# Interface mutations in a minibinder against a TIGR00725 family protein

The target is a TIGR00725 family protein, or possibly one domain of it: MKPLIAVCGSDGDDEKLNEKILKLAEEVGAEIAKRGCILICGGRSGVMEAACKGAKREGGTTVGILPFSKSEANPYIDIAIESGLGHFRNYVIVSSADAVIGICGRWGTLNEISTAIILGKPTILIEGSGGVVDDIVHNKLLKGVEGNYHVAQNAKDAVDVAFRFIKDSRGFRD

The starting design is a 73-residue minibinder: HRKLNKKERKETREQIEVLFEQIREVIKKTAEVDKEIEREGFVSEDDFDKLNLLAEKEDEIGEKVDALRAMLQ

The predicted pose of the binder on its target:
Amino acid sequence: MKPLIAVCGSDGDDEKLNEKILKLAEEVGAEIAKRGCILICGGRSGVMEAACKGAKREGGTTVGILPFSKSEANPYIDIAIESGLGHFRNYVIVSSADAVIGICGRWGTLNEISTAIILGKPTILIEGSGGVVDDIVHNKLLKGVEGNYHVAQNAKDAVDVAFRFIKDSRGFRD
Amino acid sequence: HRKLNKKERKETREQIEVLFEQIREVIKKTAEVDKEIEREGFVSEDDFDKLNLLAEKEDEIGEKVDALRAMLQ
Repeated sequence: MKPLIAVCGSDGDDEKLNEKILKLAEEVGAEIAKRGCILICGGRSGVMEAACKGAKREGGTTVGILPFSKSEANPYIDIAIESGLGHFRNYVIVSSADAVIGICGRWGTLNEISTAIILGKPTILIEGSGGVVDDIVHNKLLKGVEGNYHVAQNAKDAVDVAFRFIKDSRGFRD
Repeated sequence: HRKLNKKERKETREQIEVLFEQIREVIKKTAEVDKEIEREGFVSEDDFDKLNLLAEKEDEIGEKVDALRAMLQ
């Protein structure tokens, strides 16, 4: 079964997004696809769309878990799932993922990241990507939660770490 | 209040720290619900309601952080 790597980050209306962050997200998506992994996300715009674009550029498969209508899916989603769960769809994304990568983001992204750590998912945060990711790293928002995350400096590093954890984890599961 | 004086900026940063502590508490409570879900082996209606309420509270506190940060710019 191909690994699922979740990409969590800002929707397109986030004022903190800029071309540097969107290019970072695109590079993460491309690296996920190069590893033969499937990209899973909330299926909307911003970080999610950029990551899907990068994955498609490298011939990858993209899955979007939408809150209600798949008509909201960005144009780079291959498989759009209408969860009907609104914001709770984030639980489906994280619980399905073999690893989670956080980029920038607002408070919904904090929810996804914290859930990932609580559920014991390998979680990688790209430092310097702004938003809630930098708040978690620099302001210790997850201080009281059992579990760890990994800090990466760029797209390739983040995906290399994610893929290594998936390979190690599957050795035990099998 | 487009520009805050030195005292007001300090008070605003202190308020943000209080809000961060509230966010940490919400995340801790969320972890308790997730542990219960693992014990049950499914997401009960009560668990679903609790997780949604906690996510709404997290968003509410987060919006206050965003508003206070805007005042510091």

The site on the target comprises an aromatic patch at Phe88 and Tyr91, a helix running from Trp107 to Leu119, and a stretch from Asp135 to Glu146 that ends in a loop. The binder lays two helices across it. All structures and outcomes here come from computed predictions of the interface, not from measurements of binding. Each candidate is made from, and compared with, the working design, meaning the best one so far.

## The target loop and the binder's second helix

The first candidate combines R24L and N52H. Binder Arg24, in helix 1, hydrogen-bonds to the backbone of target Asn139 and Lys140 and rests on Leu141, while binder Asn52, in helix 2, grazes target Phe88. Predicted affinity decreases sharply. No reliable binding pose emerges. Leucine cannot make arginine's side-chain hydrogen bonds, a plausible cause, although N52H may contribute.

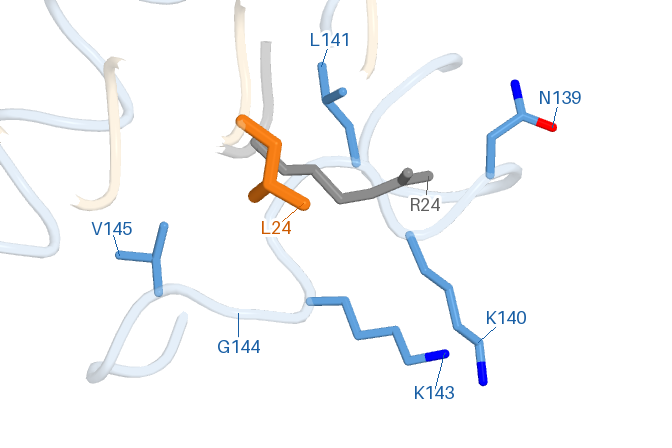
R24L is shown near target Asn139, Lys140 and Leu141, with the old side chain gray, the new one orange and target residues blue. Here and below, any dashes link polar atoms that lie close in one sampled model; the text follows the consensus of the predictions, so the two can differ.

E56D shortens a helix 2 glutamate that has no lasting contact with the target. Predicted affinity is essentially unchanged, and the starting design is retained. The aspartate also stays clear of the target, which probably explains the tolerance.

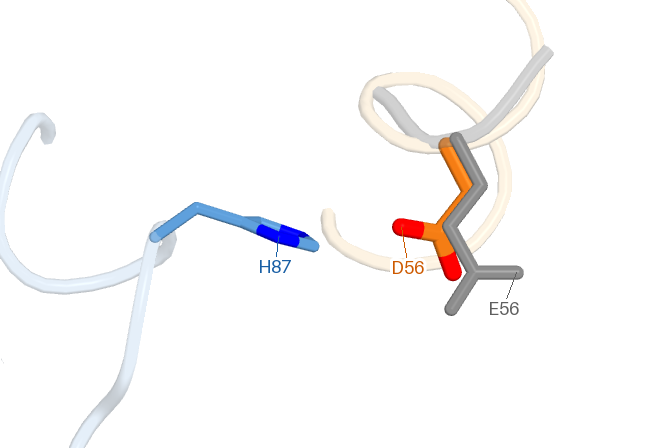
E56D is shown with target His87.

D66E lengthens binder Asp66, a helix 2 residue that lies against target Trp107 and hydrogen-bonds to it. The result is a decrease in predicted affinity. The glutamate trades those contacts for a salt bridge with target Lys16 and approaches the like charge of target Asp135. The new ion pair apparently does not repay these costs.

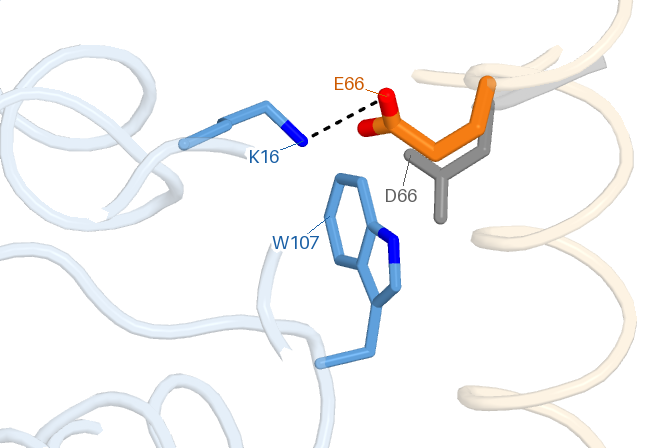
D66E is shown with target Lys16 and Trp107.

G62I adds a branched side chain to helix 2 where the binder's backbone hydrogen-bonds to target Trp107. Predicted affinity falls steeply. The complex can no longer be modelled with confidence, perhaps because glycine leaves room for the indole ring to reach the backbone and isoleucine fills that space.

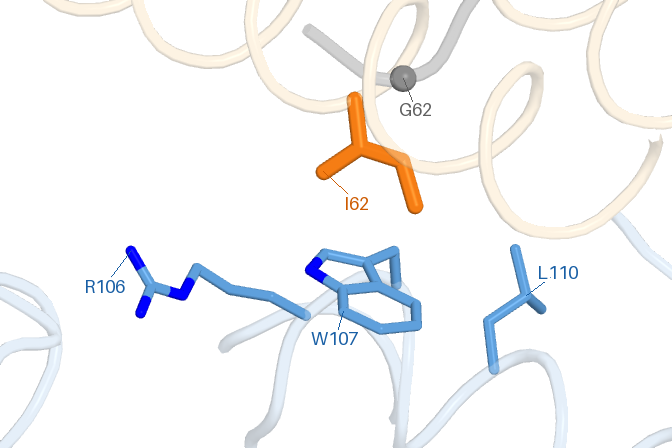
G62I is shown with target Arg106, Trp107 and Leu110.

## Along the target's central helix

T30Y and A31V enlarge neighbouring helix 1 residues, of which Thr30 brushes target Ile118 and Ala31 sits against it. Predicted affinity holds about level, so neither is kept. Binder Tyr30 now contacts target Ser114 and Ile118, while Val31 only skims target Ile118 and Val145. Gains and losses elsewhere may cancel, as when binder Ile27 exchanges target Leu110 and Ser114 for Leu141.

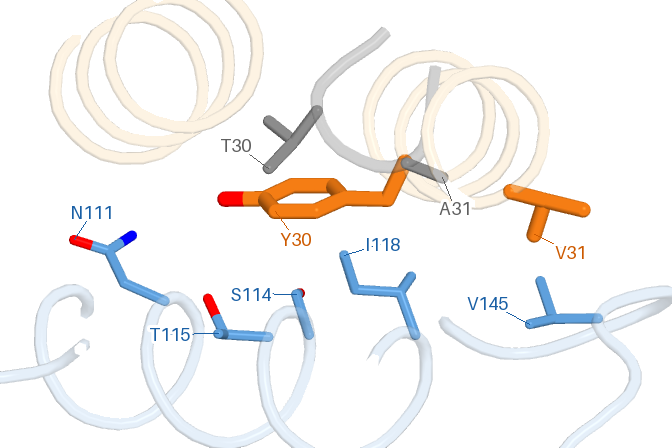
T30Y and A31V are shown with target Ser114, Ile118 and Val145.

I23L and D66V alter a residue on each binder helix, both in contact with target Trp107. A large decrease in predicted affinity follows. Binder Leu23 keeps the tryptophan contact and adds target Leu141, but Val66 hardly reaches the ring and cannot make aspartate's hydrogen bond. That loss is a likely cause, in line with D66E, though I23L is not tested alone.

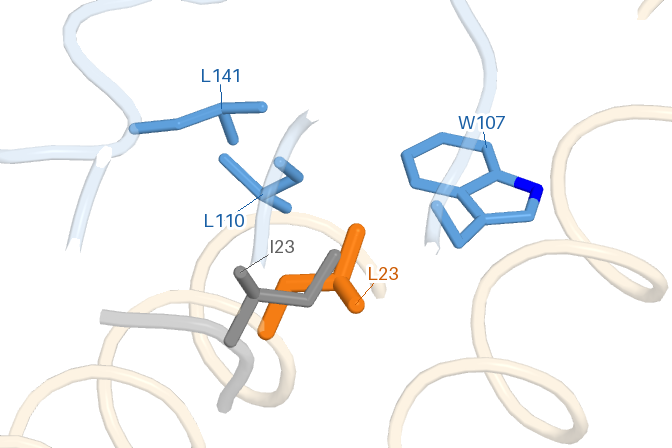
I23L is shown with target Trp107, Leu110 and Leu141.

E38K reverses the charge of a helix 1 residue that lightly contacts target Leu119. Predicted affinity increases markedly, and this candidate becomes the working design. Binder Lys38 hydrogen-bonds to the backbone of target Ile118, and binder Asn52 settles against target Phe88. Lysine can donate a hydrogen bond to a backbone carbonyl, as glutamate normally cannot, which may suit this end of the target helix.

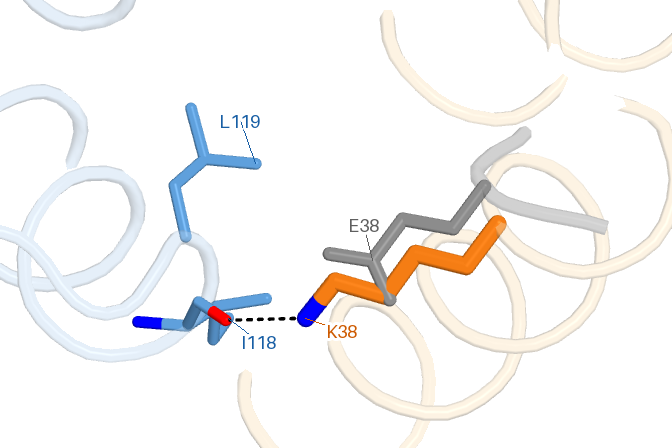
E38K is shown with target Ile118 and Leu119.

## The binder's first helix and the target loop

R24L is next paired with V43A. Binder Arg24 bonds to the target backbone, and Val43, in the binder's connecting loop, leans on target Tyr91. Predicted affinity decreases greatly. Binder Leu24 contacts target Leu142 and Lys143 without hydrogen bonds, and Ala43 has no stable partner. Either loss could matter.

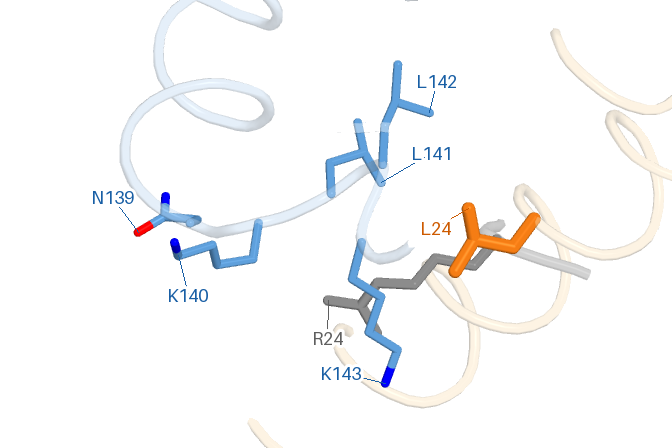
R24L is shown with the target stretch from Asn139 to Lys143.

Another candidate replaces the same arginine through R24M and adds D34N, at a helix 1 aspartate lying against target Ile118. The pair causes a large drop in predicted affinity. Only faint contacts remain at these positions, from binder Met24 to target Val145 and from binder Asn34 to target Tyr91, and binder Thr30, Leu51 and Asn52 also lose packing. The recurring pattern suggests that Arg24 is an anchor, although it is never mutated alone.

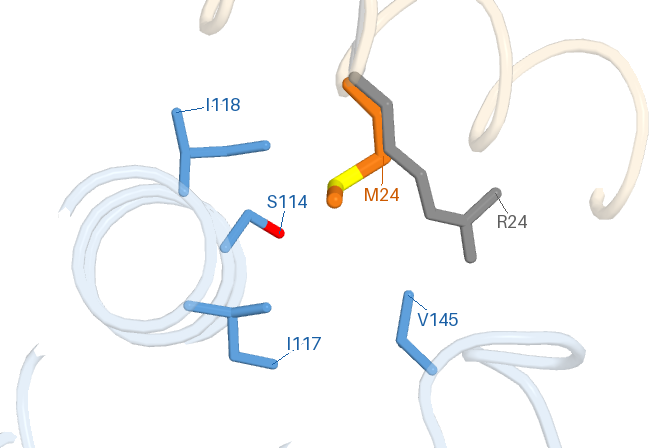
R24M is shown near target Ser114, Ile118 and Val145, with the old binder superimposed on the new pose.

K28A trims a helix 1 lysine that just reaches target Val145. There is no appreciable change in predicted affinity, and the mutation is not adopted. Alanine makes the same marginal contact, so the lysine seems to contribute little. Binder Arg24 comes near the like charge of target Lys143 without evident net cost.

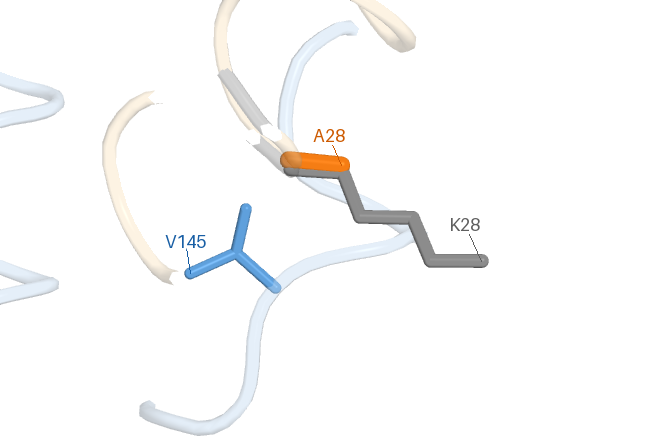
K28A is shown with target Val145.

F20P replaces a helix 1 phenylalanine that, in the starting model, covers target Asn139 and Leu141. Predicted affinity decreases severely. The binder has no dependable placement on the target. Proline removes the aromatic surface and tends to disrupt helices, and either effect could be responsible.

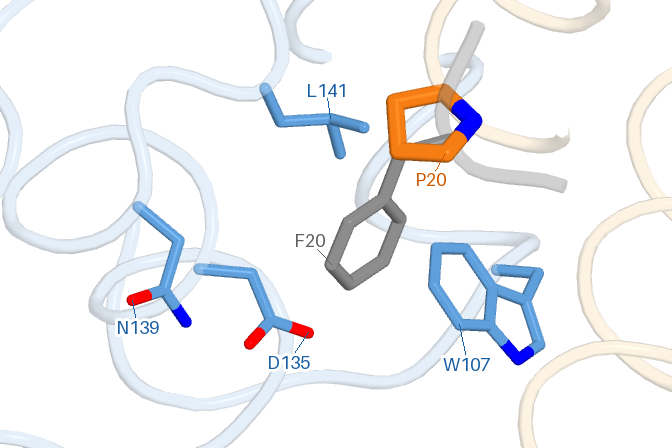
F20P is shown with target Trp107, Asp135, Asn139 and Leu141.

## Around target Trp107 and Asp135

R69L removes the charge of binder Arg69, which forms a salt bridge from helix 2 to target Asp135. This lowers predicted affinity substantially. Leucine scarcely meets the aspartate, and binder Ile27 loses target Val145. The missing ion pair is the simplest explanation.

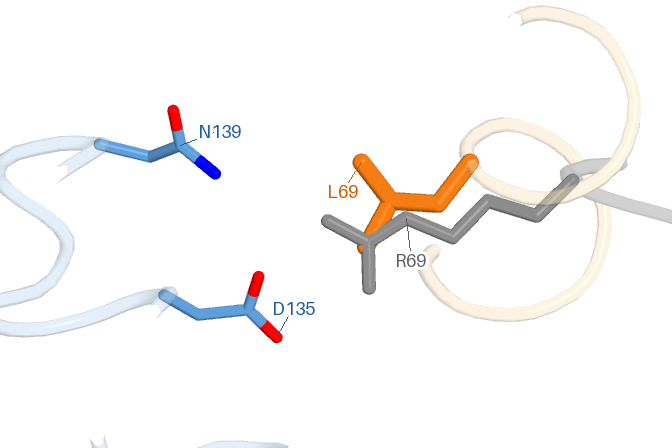
R69L is shown with target Asp135 and Asn139.

V65L adds one carbon to a helix 2 valine that rests against target Trp107. The decrease in predicted affinity is large. Leucine touches the same tryptophan, so the contacts do not explain the result. A tight requirement for shape is one possibility.

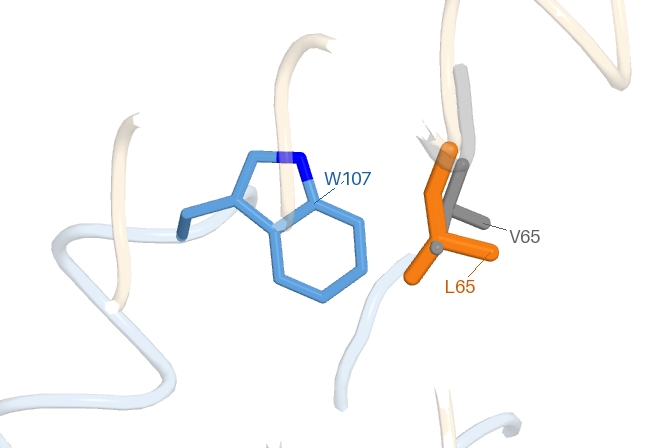
V65L is shown with target Trp107.

E58D shortens binder Glu58, which extends from helix 2 over target Leu110 and Asn111. Predicted affinity decreases. The aspartate makes only glancing contact with target Trp107 and Asn111. Binder Ile27 and Thr30 lose packing, despite gains at Ala31 and Asp34. Since charge is conserved, reduced reach is the likely reason.

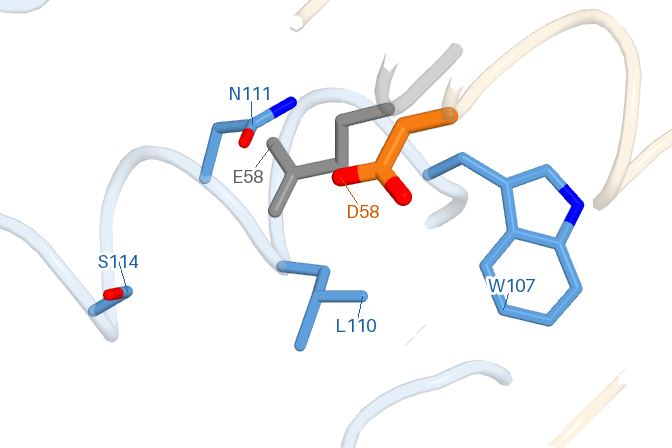
E58D is shown with target Trp107, Leu110 and Asn111.

I23W and K38F put two aromatic residues on helix 1, where Ile23 contacts target Trp107 and Lys38 bonds to the backbone of target Ile118. Together they cut predicted affinity sharply. No credible pose is obtained. Tryptophan may be too bulky here, and phenylalanine lacks lysine's hydrogen-bond donor, but the effects cannot be separated.

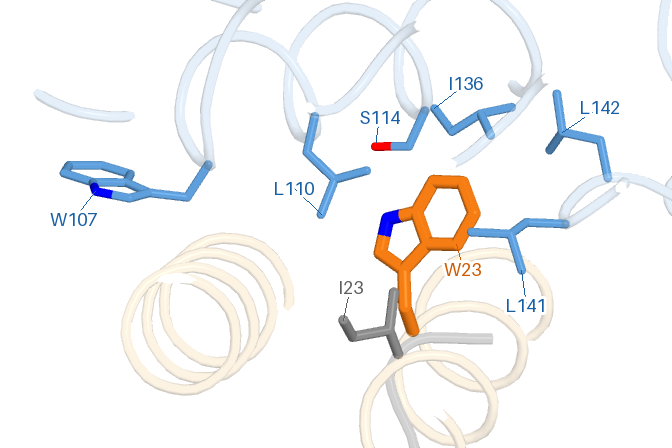
I23W is shown with target Trp107, Leu110, Leu141 and Leu142.

## The aromatic patch and the adjoining helix face

D34W and D59I replace two binder aspartates. Asp34 lies against target Ile118, and Asp59, in helix 2, grazes target Trp107. Predicted affinity increases, and both mutations join E38K in the working design. Binder Trp34 spans target Phe88, Tyr91, Ile118 and Leu119, while Ile59 rests on target Trp107. Binder Val43 also reaches target Phe88, and binder Asn52 switches from packing to hydrogen bonds with the backbone of target His87 and Phe88. Better burial of nonpolar surface probably accounts for the gain, which belongs to the pair.

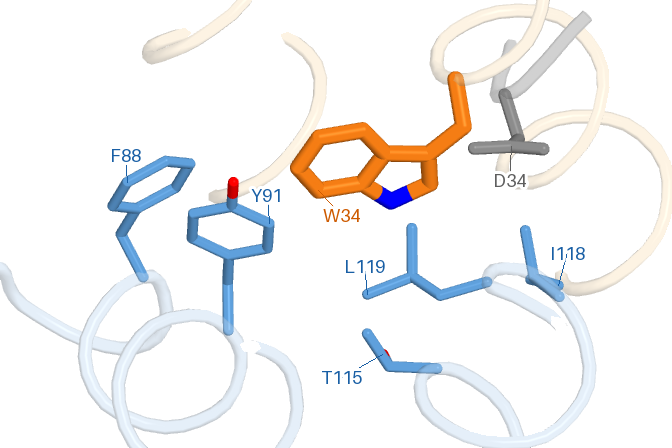
D34W is shown with target Phe88, Tyr91, Ile118 and Leu119.

E58M puts an uncharged side chain of similar length in place of the binder glutamate that covers target Leu110 and Asn111. Predicted affinity stays much the same, and Glu58 is retained. Methionine preserves both contacts, though some packing against target Phe88 and Val145 is lost elsewhere. Taken with E58D, this suggests that length matters more than charge here.

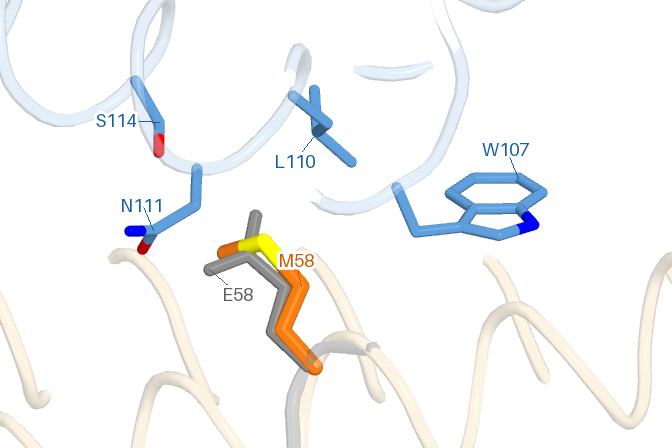
E58M is shown with target Leu110 and Asn111.

K28I and A31L change helix 1, where Lys28 now brushes target Gly144 and Ala31 abuts target Ile118. This candidate shows a decrease in predicted affinity. Binder Ile28 has no persistent contact, while Leu31 meets target Ile118 and Glu146. Binder Trp34 and Val43 lose target Phe88, and binder Ile27 loses target Val145. Because K28A is tolerated, crowding at position 31 is a reasonable but unproven explanation.

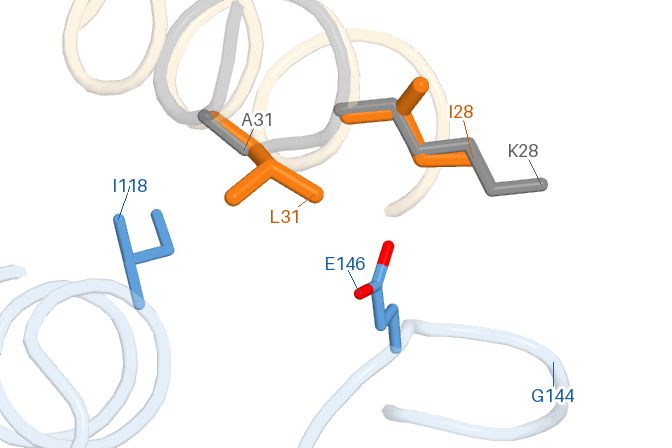
A31L and K28I are shown with target Ile118, Gly144 and Glu146.

## The complete interface

The best design carries D34W, E38K and D59I, with a confidently modelled interface and much higher predicted affinity than the start: HRKLNKKERKETREQIEVLFEQIREVIKKTAEVWKEIKREGFVSEDDFDKLNLLAEKEIEIGEKVDALRAMLQ

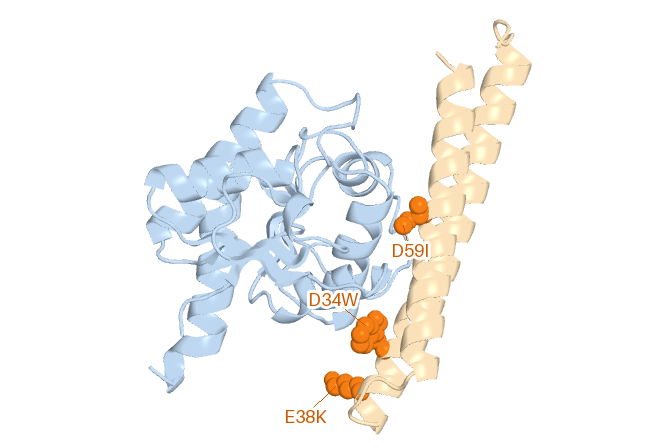
The final complex is shown with the target pale blue, the binder pale orange and the D34W, E38K and D59I side chains as orange spheres.

The predictions favor a close fit around target Trp107, supplied by binder Gly62, Val65 and a hydrogen-bonding Asp66, with Ile23 and Ile59 alongside. Toward target Asp135 and the loop, they favor a salt bridge from binder Arg69, packing from Phe20 and Ile27 and, on evidence from paired mutations, hydrogen bonds from Arg24 to the target backbone.

Near the aromatic patch and target Ile118, the preferred binder has a large aromatic residue at position 34, tested only together with Ile59, and is supported by Phe48, Leu51 and Asn52. Lysine is strongly preferred to glutamate at position 38, although its hydrogen bond is not among the final model's main contacts. Position 58 appears to need reach rather than charge, while positions 28 and 56 tolerate the single mutations tried. The predictions argue against enlarging binder positions 62, 65 or 66, placing proline at 20, or exchanging Arg24 or Arg69 for a nonpolar residue, and more tentatively against much added bulk at 23 or 31.